# Refining a minibinder against a Hymenobacter SmpA/OmlA domain protein

Our target is the lipoprotein SmpA/OmlA domain-containing protein from Hymenobacter.

Target sequence: MVTVNGKSKEPLTVQQLESQLGRPDSISKTTFECAGELETINGPSSRAWYYGQTMYEVNENREILSSFEVTSGKFQGKVGKLTLNRNTTLADVRRFYPVSAKPAKVLYEGRSVEMMSVPLYDKGKRMDDSLDLLFRNGRLQEVIFGSPC

Starting minibinder: MSKVERAREMVRRFFRNPGSPEARERFLELLKRARRYYRDGEYDVAAALLEAFIELLSSSSAEFSSVFSDRDIMKVLRLYLRPQQAQ

In silico complex, binder last:
């Protein structure tokens, strides 16, 4: 079970999102390039609303958190006993999830970008979805929900 | 030539000049094709496209940093790891 700022992730209205966070910093010019969580319900493609690096999927009057950054301190997650914040390291994740998917590492002009996936379970059953964790220089930067697209 | 080899060759051609103004559009096309191959069950072709791009990033000049952000790279990595998680 995954929580963000102590709350379970669940769809809310666009009005609730705007009352909490205000207008987005930007909205994607195109719809989602693969199925978002809301598209299975509403049909037409979702758009992304950005609050800094944090992204919400928005479709009609519904929204759901799609990914969040941990670098500002405004967002913190938890999966099982593992806390997901700006101090979380690859070693922390490996300690709690030693069978997680191997990270794909790309060195790009001296950058170290690594990603690790943590399987999600619902009532003891493995879900199709995973929690994707993006690291830079060994420190957690961003947490992404759902299947890669 | 196989589909896998054609996919790799396409990526090399698309990004022969990574500083070109077309690089962004070619990147979006790469993601679109990879998603289409996944949708159609051609996982090895989708993987080949994404692997070829990752290889270019890992071996390439400074020009790529002015065109592709960490978030762009993450999109590629997310797509590339998708079928491995299903195994």
């Amino acid at each position: 079970m995954v929580t963000v700022n102590g709350k379970s992730k669940e769809p809310l209205t666009v009005q609730q999102l705007e009352s909490q966070l205000g207008r987005p910093d930007s909205i994607s010019k195109t719809t989602f390039e693969c199925a978002g969580e809301l598209e299975t319900i509403n049909g037409p493609s979702s758009r992304a609303w950005y609050y800094g690096q944090t992204m919400y999927e928005v479709n009609e009057n519904r929204e759901i958190l799609s990914s969040f950054e941990v670098t500002s301190g405004k967002f913190q997650g938890k999966v099982g006993k593992l806390t997901l914040n700006r101090n979380t390291t690859l070693a922390d994740v490996r300690r709690f999830y030693p069978v997680s998917a191997k990270p794909a590492k790309v060195l790009y002009e001296g950058r170290s970008v690594e990603m690790m996936s943590v399987p999600l379970y619902d009532k003891g059953k493995r879900m199709d979805d995973s929690l994707d964790l993006l690291f830079r220089n060994g420190r957690l930067q961003e947490v992404i929900f759902g299947s890669p697209c | 030539m196989s589909k896998v080899e054609r996919a790799r060759e396409m990526v090399r051609r698309f990004f022969r000049n990574p500083g070109s103004p077309e690089a962004r559009e070619r990147f979006l096309e790469l993601l679109k094709r990879a998603r289409r191959y996944y949708r159609d069950g051609e996982y090895d072709v989708a993987a080949a496209l994404l692997e070829a791009f990752i290889e270019l990033l890992s071996s390439s000049s400074a020009e790529f940093s002015s065109v592709f952000s960490d978030r762009d790279i993450m999109k590629v990595l997310r797509l590339y790891l998708r079928p491995q998680q299903a195994q």

Every structure and binding effect here comes from computation, not from measurement.

## Step 1: R35Q/M74R

We begin with R35Q/M74R, which gives a poorer predicted binder. Originally, the binder's Arg35 rests against target Cys34 and Cys149, and its Met74 against target Leu134 and Ile144. The variant cannot be placed reliably. A charge on that hydrophobic patch may be costly, but we cannot separate the swaps.

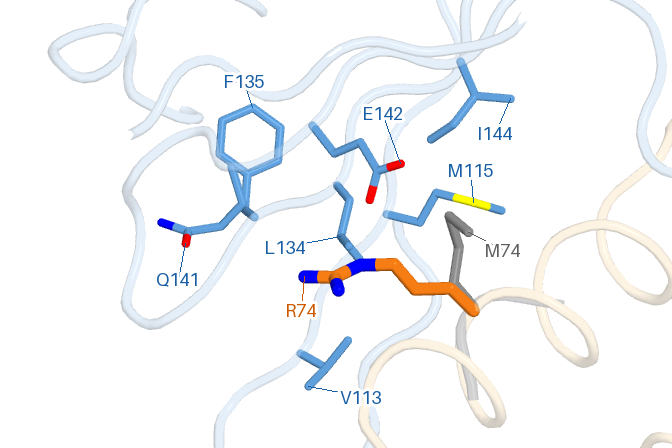
M74R overlaid on the earlier pose near target Leu134 and Ile144, with the old side chain gray, the new one orange and target residues blue. These views use one predicted model apiece and draw its polar contacts as dashes; the text goes by what most predictions agree on, which may be fewer bonds.

## Step 2: D70E

D70E makes a much better predicted binder and becomes the running best. Asp70, in binder helix 5, forms salt bridges with target Arg111 and Arg136; the longer glutamate keeps only Arg136. The binder resettles, and its Ser58 and Arg78 gain hydrogen bonds to the target backbone at Leu107 and Phe145. The benefit may lie in that new seating.

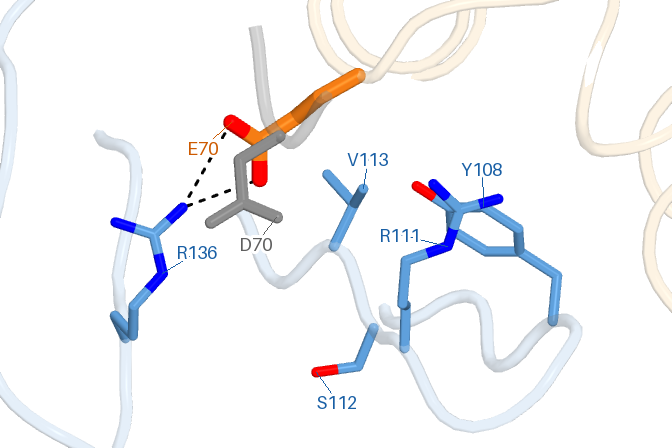
D70E with target Tyr108, Arg111 and Arg136.

## Step 3: S58N

With S58N, the predicted binder is much poorer, so serine stays. In binder helix 3, asparagine preserves serine's hydrogen bond to the backbone of target Leu107 and adds one at Glu109, while binder Leu81 loses target Met116. These contacts hardly explain so large a drop.

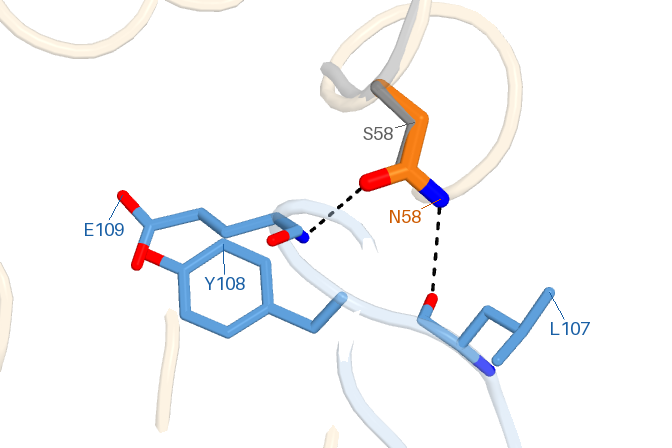
S58N, overlaid on the new pose, beside target Leu107, Tyr108 and Glu109.

## Step 4: R24K/L28E/P83A

Next, R24K/L28E/P83A yields a much poorer predicted binder. In binder helix 2, Arg24 pairs with target Glu33 and Leu28 leans on it; binder Pro83 touches target Arg126. None of the replacements holds a lasting contact, and the binder moves. Glutamate at 28 might repel the target's Glu33, though that swap is not isolated.

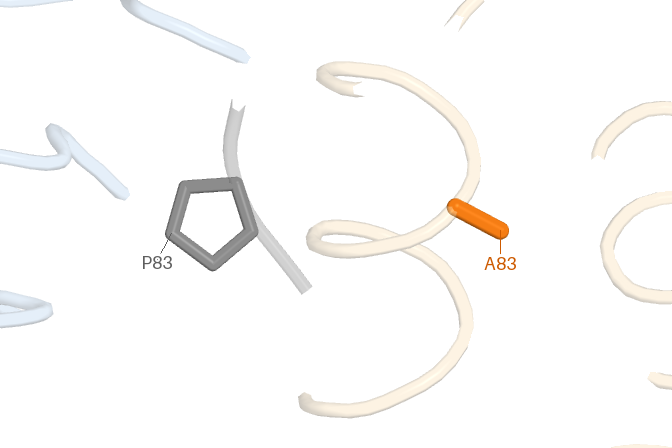
P83A, overlaid on the new pose, with no target residue near enough to draw.

## Step 5: M74L

M74L looks conservative, and it is a much poorer predicted binder. Leucine meets target Met115 and Leu134 just as methionine does, but binder Ile73 loses target Val113, and binder Leu81 loses target Lys102 and Pro103. Perhaps the flexible, unbranched methionine lets the whole helix sit more snugly.

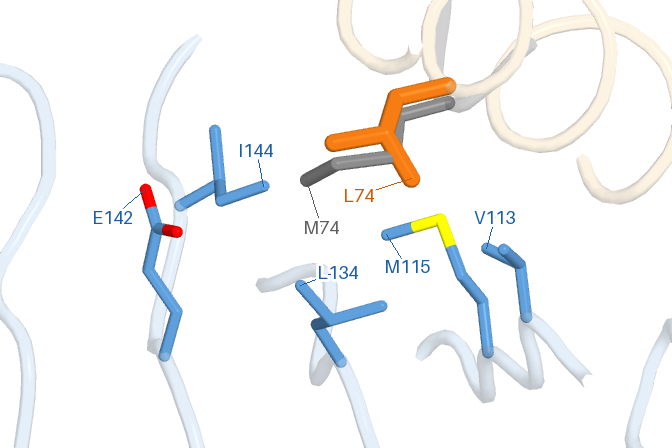
M74L among target Val113, Met115 and Leu134.

## Step 6: S60K/L77A

A much poorer predicted binder comes from S60K/L77A. The binder's loop residue Ser60 only grazes target Glu109, and lysine finds no stable partner. Binder Leu77 covers target Val106, Val113 and Met115, whereas alanine merely brushes Val113, and the pose changes. Lost hydrophobic packing is the likelier cause.

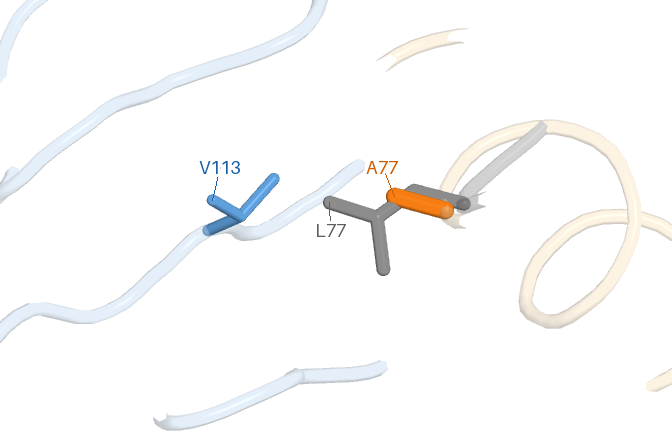
L77A, overlaid on the new pose, near target Val113.

## Step 7: E70W/M74I/L81I

E70W/M74I/L81I is a poorer predicted binder. Tryptophan trades the salt bridge to target Arg136 for nonpolar contact with Tyr108, Val113 and Leu134. Binder Ile74 loses target Met115, and binder Ile81 no longer reaches target Lys102 or Pro103. The binder shifts, and the added aromatic surface apparently fails to cover these losses.

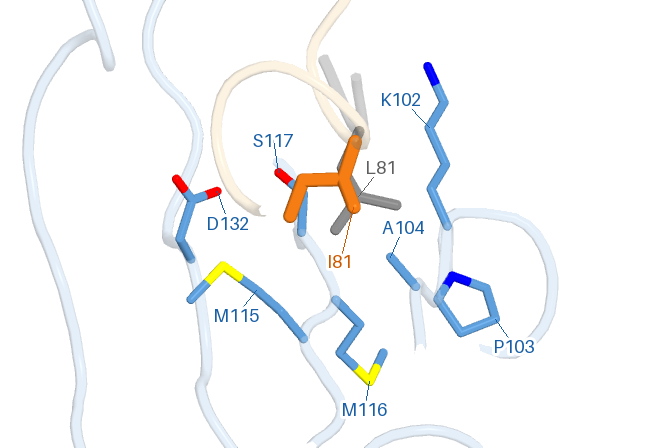
L81I with target Lys102, Pro103, Ala104 and Met115.

## Step 8: P83A/A86K

Now P83A/A86K gives a better predicted binder, and both swaps join the running best. Replacing binder Pro83 gives up target Arg126, while Lys86 forms a salt bridge to target Asp128 where alanine had no steady partner. Binder Leu57 and Ile73 gain target Val106, although binder Arg24 and Leu28 leave target Glu33. The new charge pair may help, as may removing a proline from a helix.

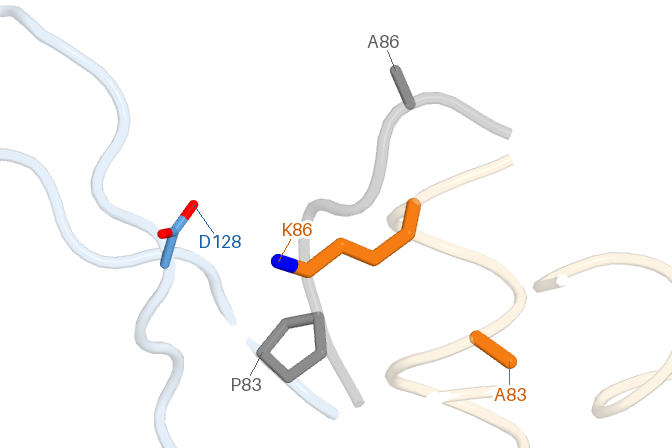
P83A/A86K, overlaid on the new pose, near target Asp128.

## Step 9: Y38F/I73V/L81H

From Y38F/I73V/L81H we get a poorer predicted binder. Binder Phe38 touches target Pro148 as tyrosine did. The shorter Val73 keeps target Tyr108 but loses Val106 and Val113. Binder His81 retains leucine's packing and adds hydrogen bonds to the target backbone at Lys102 and Ser117, yet binder Met74 and Leu77 both lose target Met115. Thinner hydrophobic contact may outweigh those bonds.

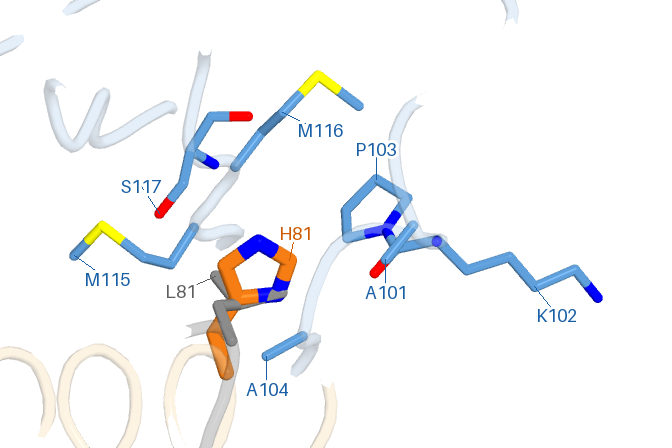
L81H with target Lys102, Ala104, Met115 and Ser117.

## Step 10: R39L/E70A/R82L

R39L/E70A/R82L leaves us with a much poorer predicted binder, and no trustworthy placement. Binder Arg39 only skims target Cys149, but Glu70 pairs with target Arg136, and Arg82 ties together target Ser117, Ser130, Asp132 and Gly146. Alanine and leucine cannot supply those polar bonds, which plausibly explains the loss.

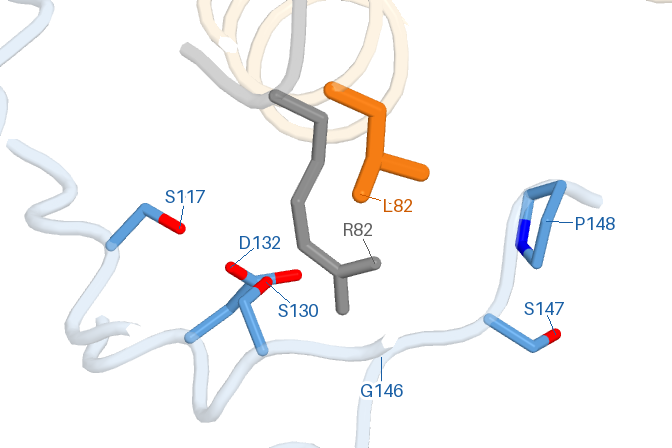
R82L with target Ser117, Ser130, Asp132 and Pro148.

## Step 11: S58N/S65T/Q84R

The combination S58N/S65T/Q84R is a better predicted binder, and we carry all three forward. Binder Ser58 now makes only glancing contact; asparagine hydrogen-bonds to the target backbone at Lys105 and Leu107. Binder Thr65 sits on target Tyr108, as serine did. Unlike glutamine, binder Arg84 reaches the backbone of target Lys102, despite the nearby like charge. S58N alone hurt in step 3, so either its setting matters or its companions compensate.

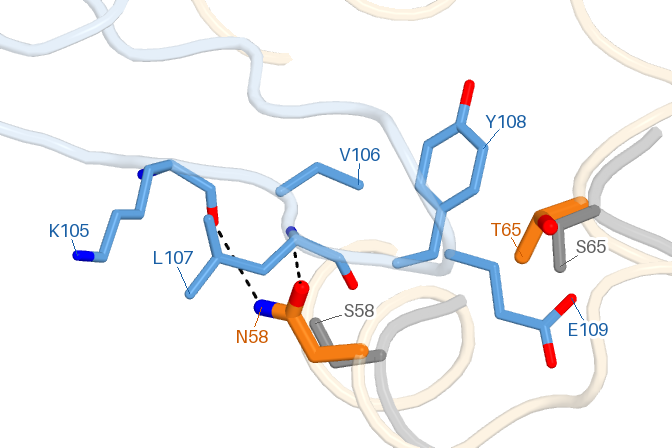
S58N/S65T alongside target Lys105, Leu107 and Tyr108.

## Step 12: R82K

R82K preserves the charge but is a poorer predicted binder. Binder Arg82 forms salt bridges with target Asp129 and Asp132, and hydrogen bonds with Ser117 and the backbone of Ser130 and Gly146. Lysine merely lies against target Met115 and Pro148. Arginine's broad guanidinium group, able to donate in several directions, seems to matter here.

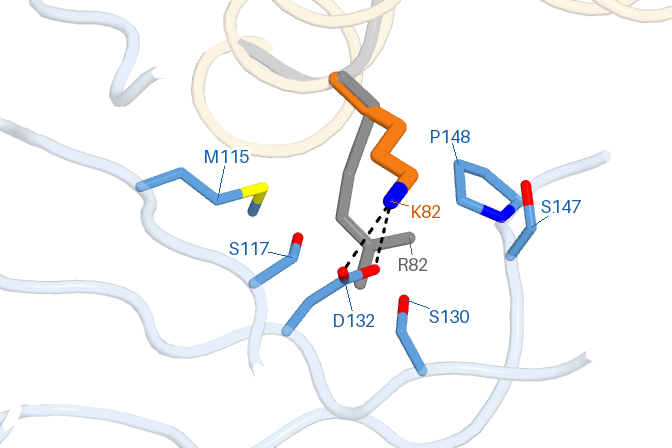
R82K, overlaid on the new pose, near target Met115, Asp132 and Pro148.

## Step 13: I73F/R84M

After I73F/R84M, the predicted binder is about as good as before, and the running best stands. Phenylalanine covers the same target residues as isoleucine: Val106, Tyr108 and Val113. Methionine drops arginine's contact with target Lys102. Both positions may be tolerant, or the effects may cancel.

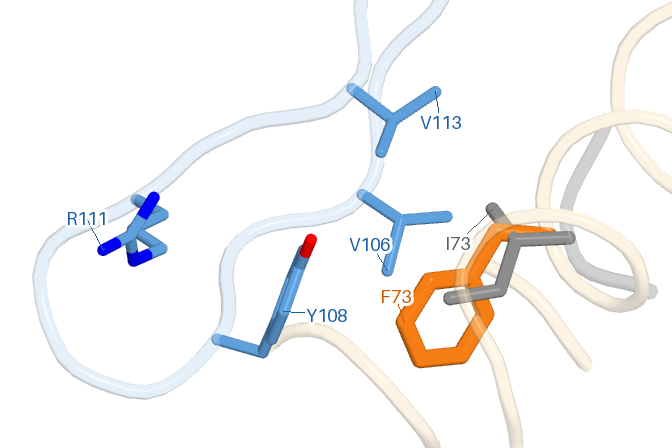
I73F with target Val106, Tyr108 and Val113.

## Step 14: L77H

L77H produces a much poorer predicted binder. Binder Leu77 spans target Ala104, Lys105, Val106, Val113 and Met115; histidine keeps only Val106. Binder Asn58 also loses its hydrogen bonds to the target backbone. Taken with the alanine in step 6, this suggests a site that needs filling with a sizeable nonpolar side chain.

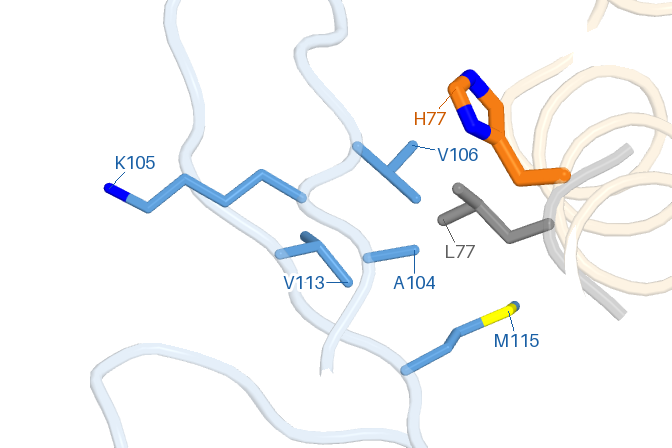
L77H among target Ala104, Val106, Val113 and Met115.

## Step 15: K75R/R82L

For K75R/R82L, the result is a much poorer predicted binder. Binder Lys75 pairs with target Glu33, and arginine fails to keep that link. Leucine at 82 touches target Met115 and Pro148 but forfeits arginine's polar network, and the binder repositions. This fits step 12, though either swap could contribute.

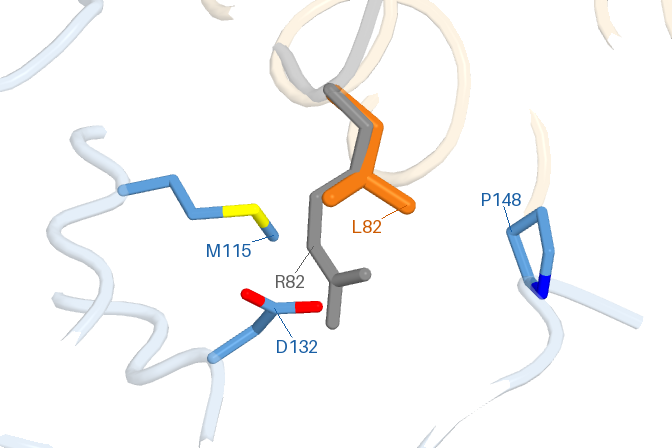
R82L, overlaid on the new pose, with target Met115, Asp132 and Pro148.

## Step 16: E70H/R78K

E70H/R78K is a poorer predicted binder. Histidine gives up the salt bridge to target Arg136 and hydrogen-bonds with Tyr108 and Glu142 instead. Binder Lys78 keeps arginine's bonds to target Asp132, Phe145 and Gly146, but loses Ile144. Binder Ile73 and Leu77 also leave target Val113, so both charge pairing and packing may suffer.

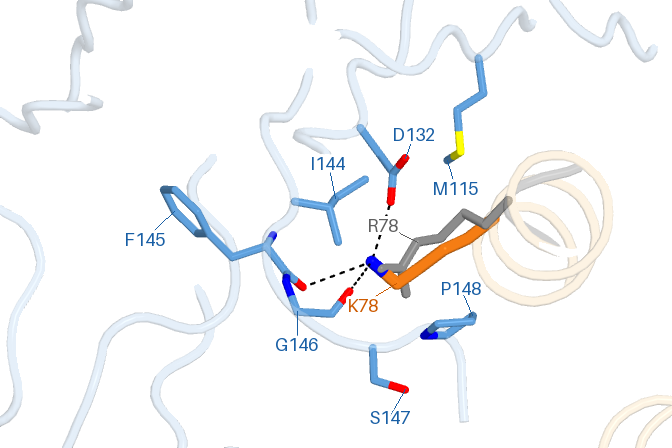
R78K with target Asp132, Ile144, Phe145 and Gly146.

## Step 17: M74Y/R78S

With M74Y/R78S, we have a poorer predicted binder. Tyrosine keeps methionine's contacts with target Met115 and Leu134 and adds a hydrogen bond to Arg136. Serine reduces the extensive contacts of binder Arg78 to a hydrogen bond with target Asp132. It is probably too short for the site, though tyrosine's bulk may also cost something.

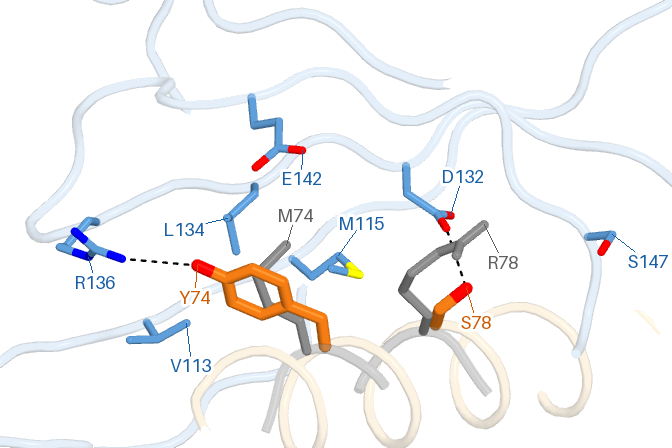
M74Y/R78S with target Met115, Asp132, Leu134 and Arg136.

## Step 18: M10L/N58S/R82K

M10L/N58S/R82K makes a poorer predicted binder. Position 10, in binder helix 1, has no lasting target contact with either residue. Serine at 58 loses the backbone bonds to target Lys105 and Leu107. Binder Lys82 does reach target Ser130 and Asp132 this time, but misses Ser117, Asp129 and Gly146. R82K alone already hurt, so we cannot judge the other swaps.

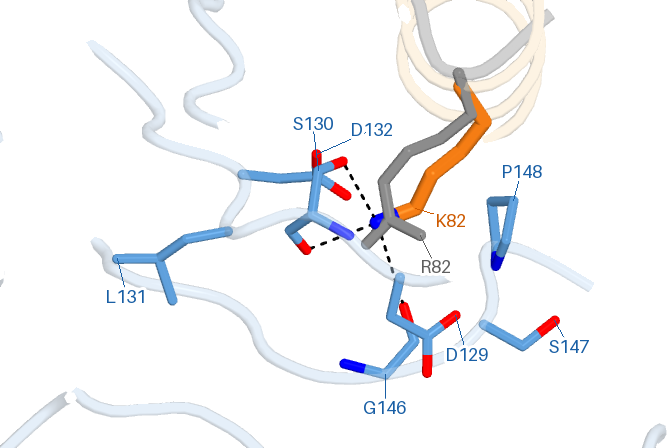
R82K with target Asp129, Ser130, Asp132 and Gly146.

## What this target wants

The best design overall comes from step 11. It carries S58N/S65T/D70E/P83A/Q84R/A86K and is a much better predicted binder than our starting point.

Final sequence: MSKVERAREMVRRFFRNPGSPEARERFLELLKRARRYYRDGEYDVAAALLEAFIELLNSSSAEFTSVFSERDIMKVLRLYLRARQKQ

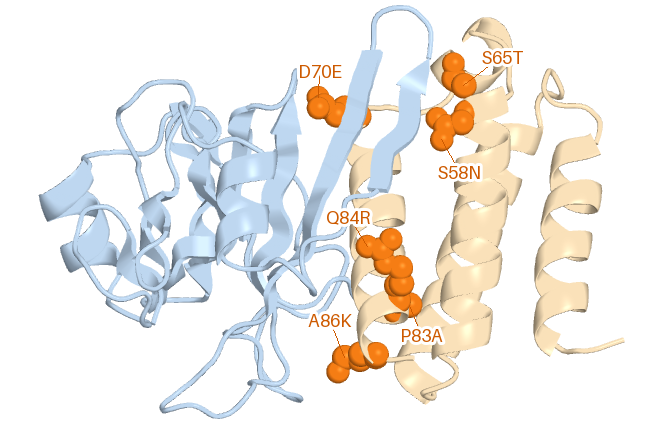
The final complex, with the target pale blue, the binder pale orange and side chains changed from the start as orange spheres.

The predictions favor a hydrophobic stripe along binder helix 5, laid over the target strands bearing Ala104, Val106, Val113, Met115 and Leu134. That means methionine at 74 and leucine at 77, both supported by single swaps, with leucine at 81 and isoleucine, or perhaps phenylalanine, at 73.

Around that stripe, they favor long charged side chains on the binder: Glu70 facing target Arg136, and Arg78 and Arg82 engaging target Asp132 and nearby backbone. Binder Asn58 bonds to the target backbone at Lys105 and Leu107, but appears in an improved design only alongside other swaps. The same caution applies to Lys86, whose salt bridge is not among the final contacts.

What the predictions discourage is a small or polar residue at binder position 77, removing the charge at 70 or 82, and assuming that similar residues are interchangeable. Leucine for Met74 and lysine for Arg82 each weaken predicted binding on their own.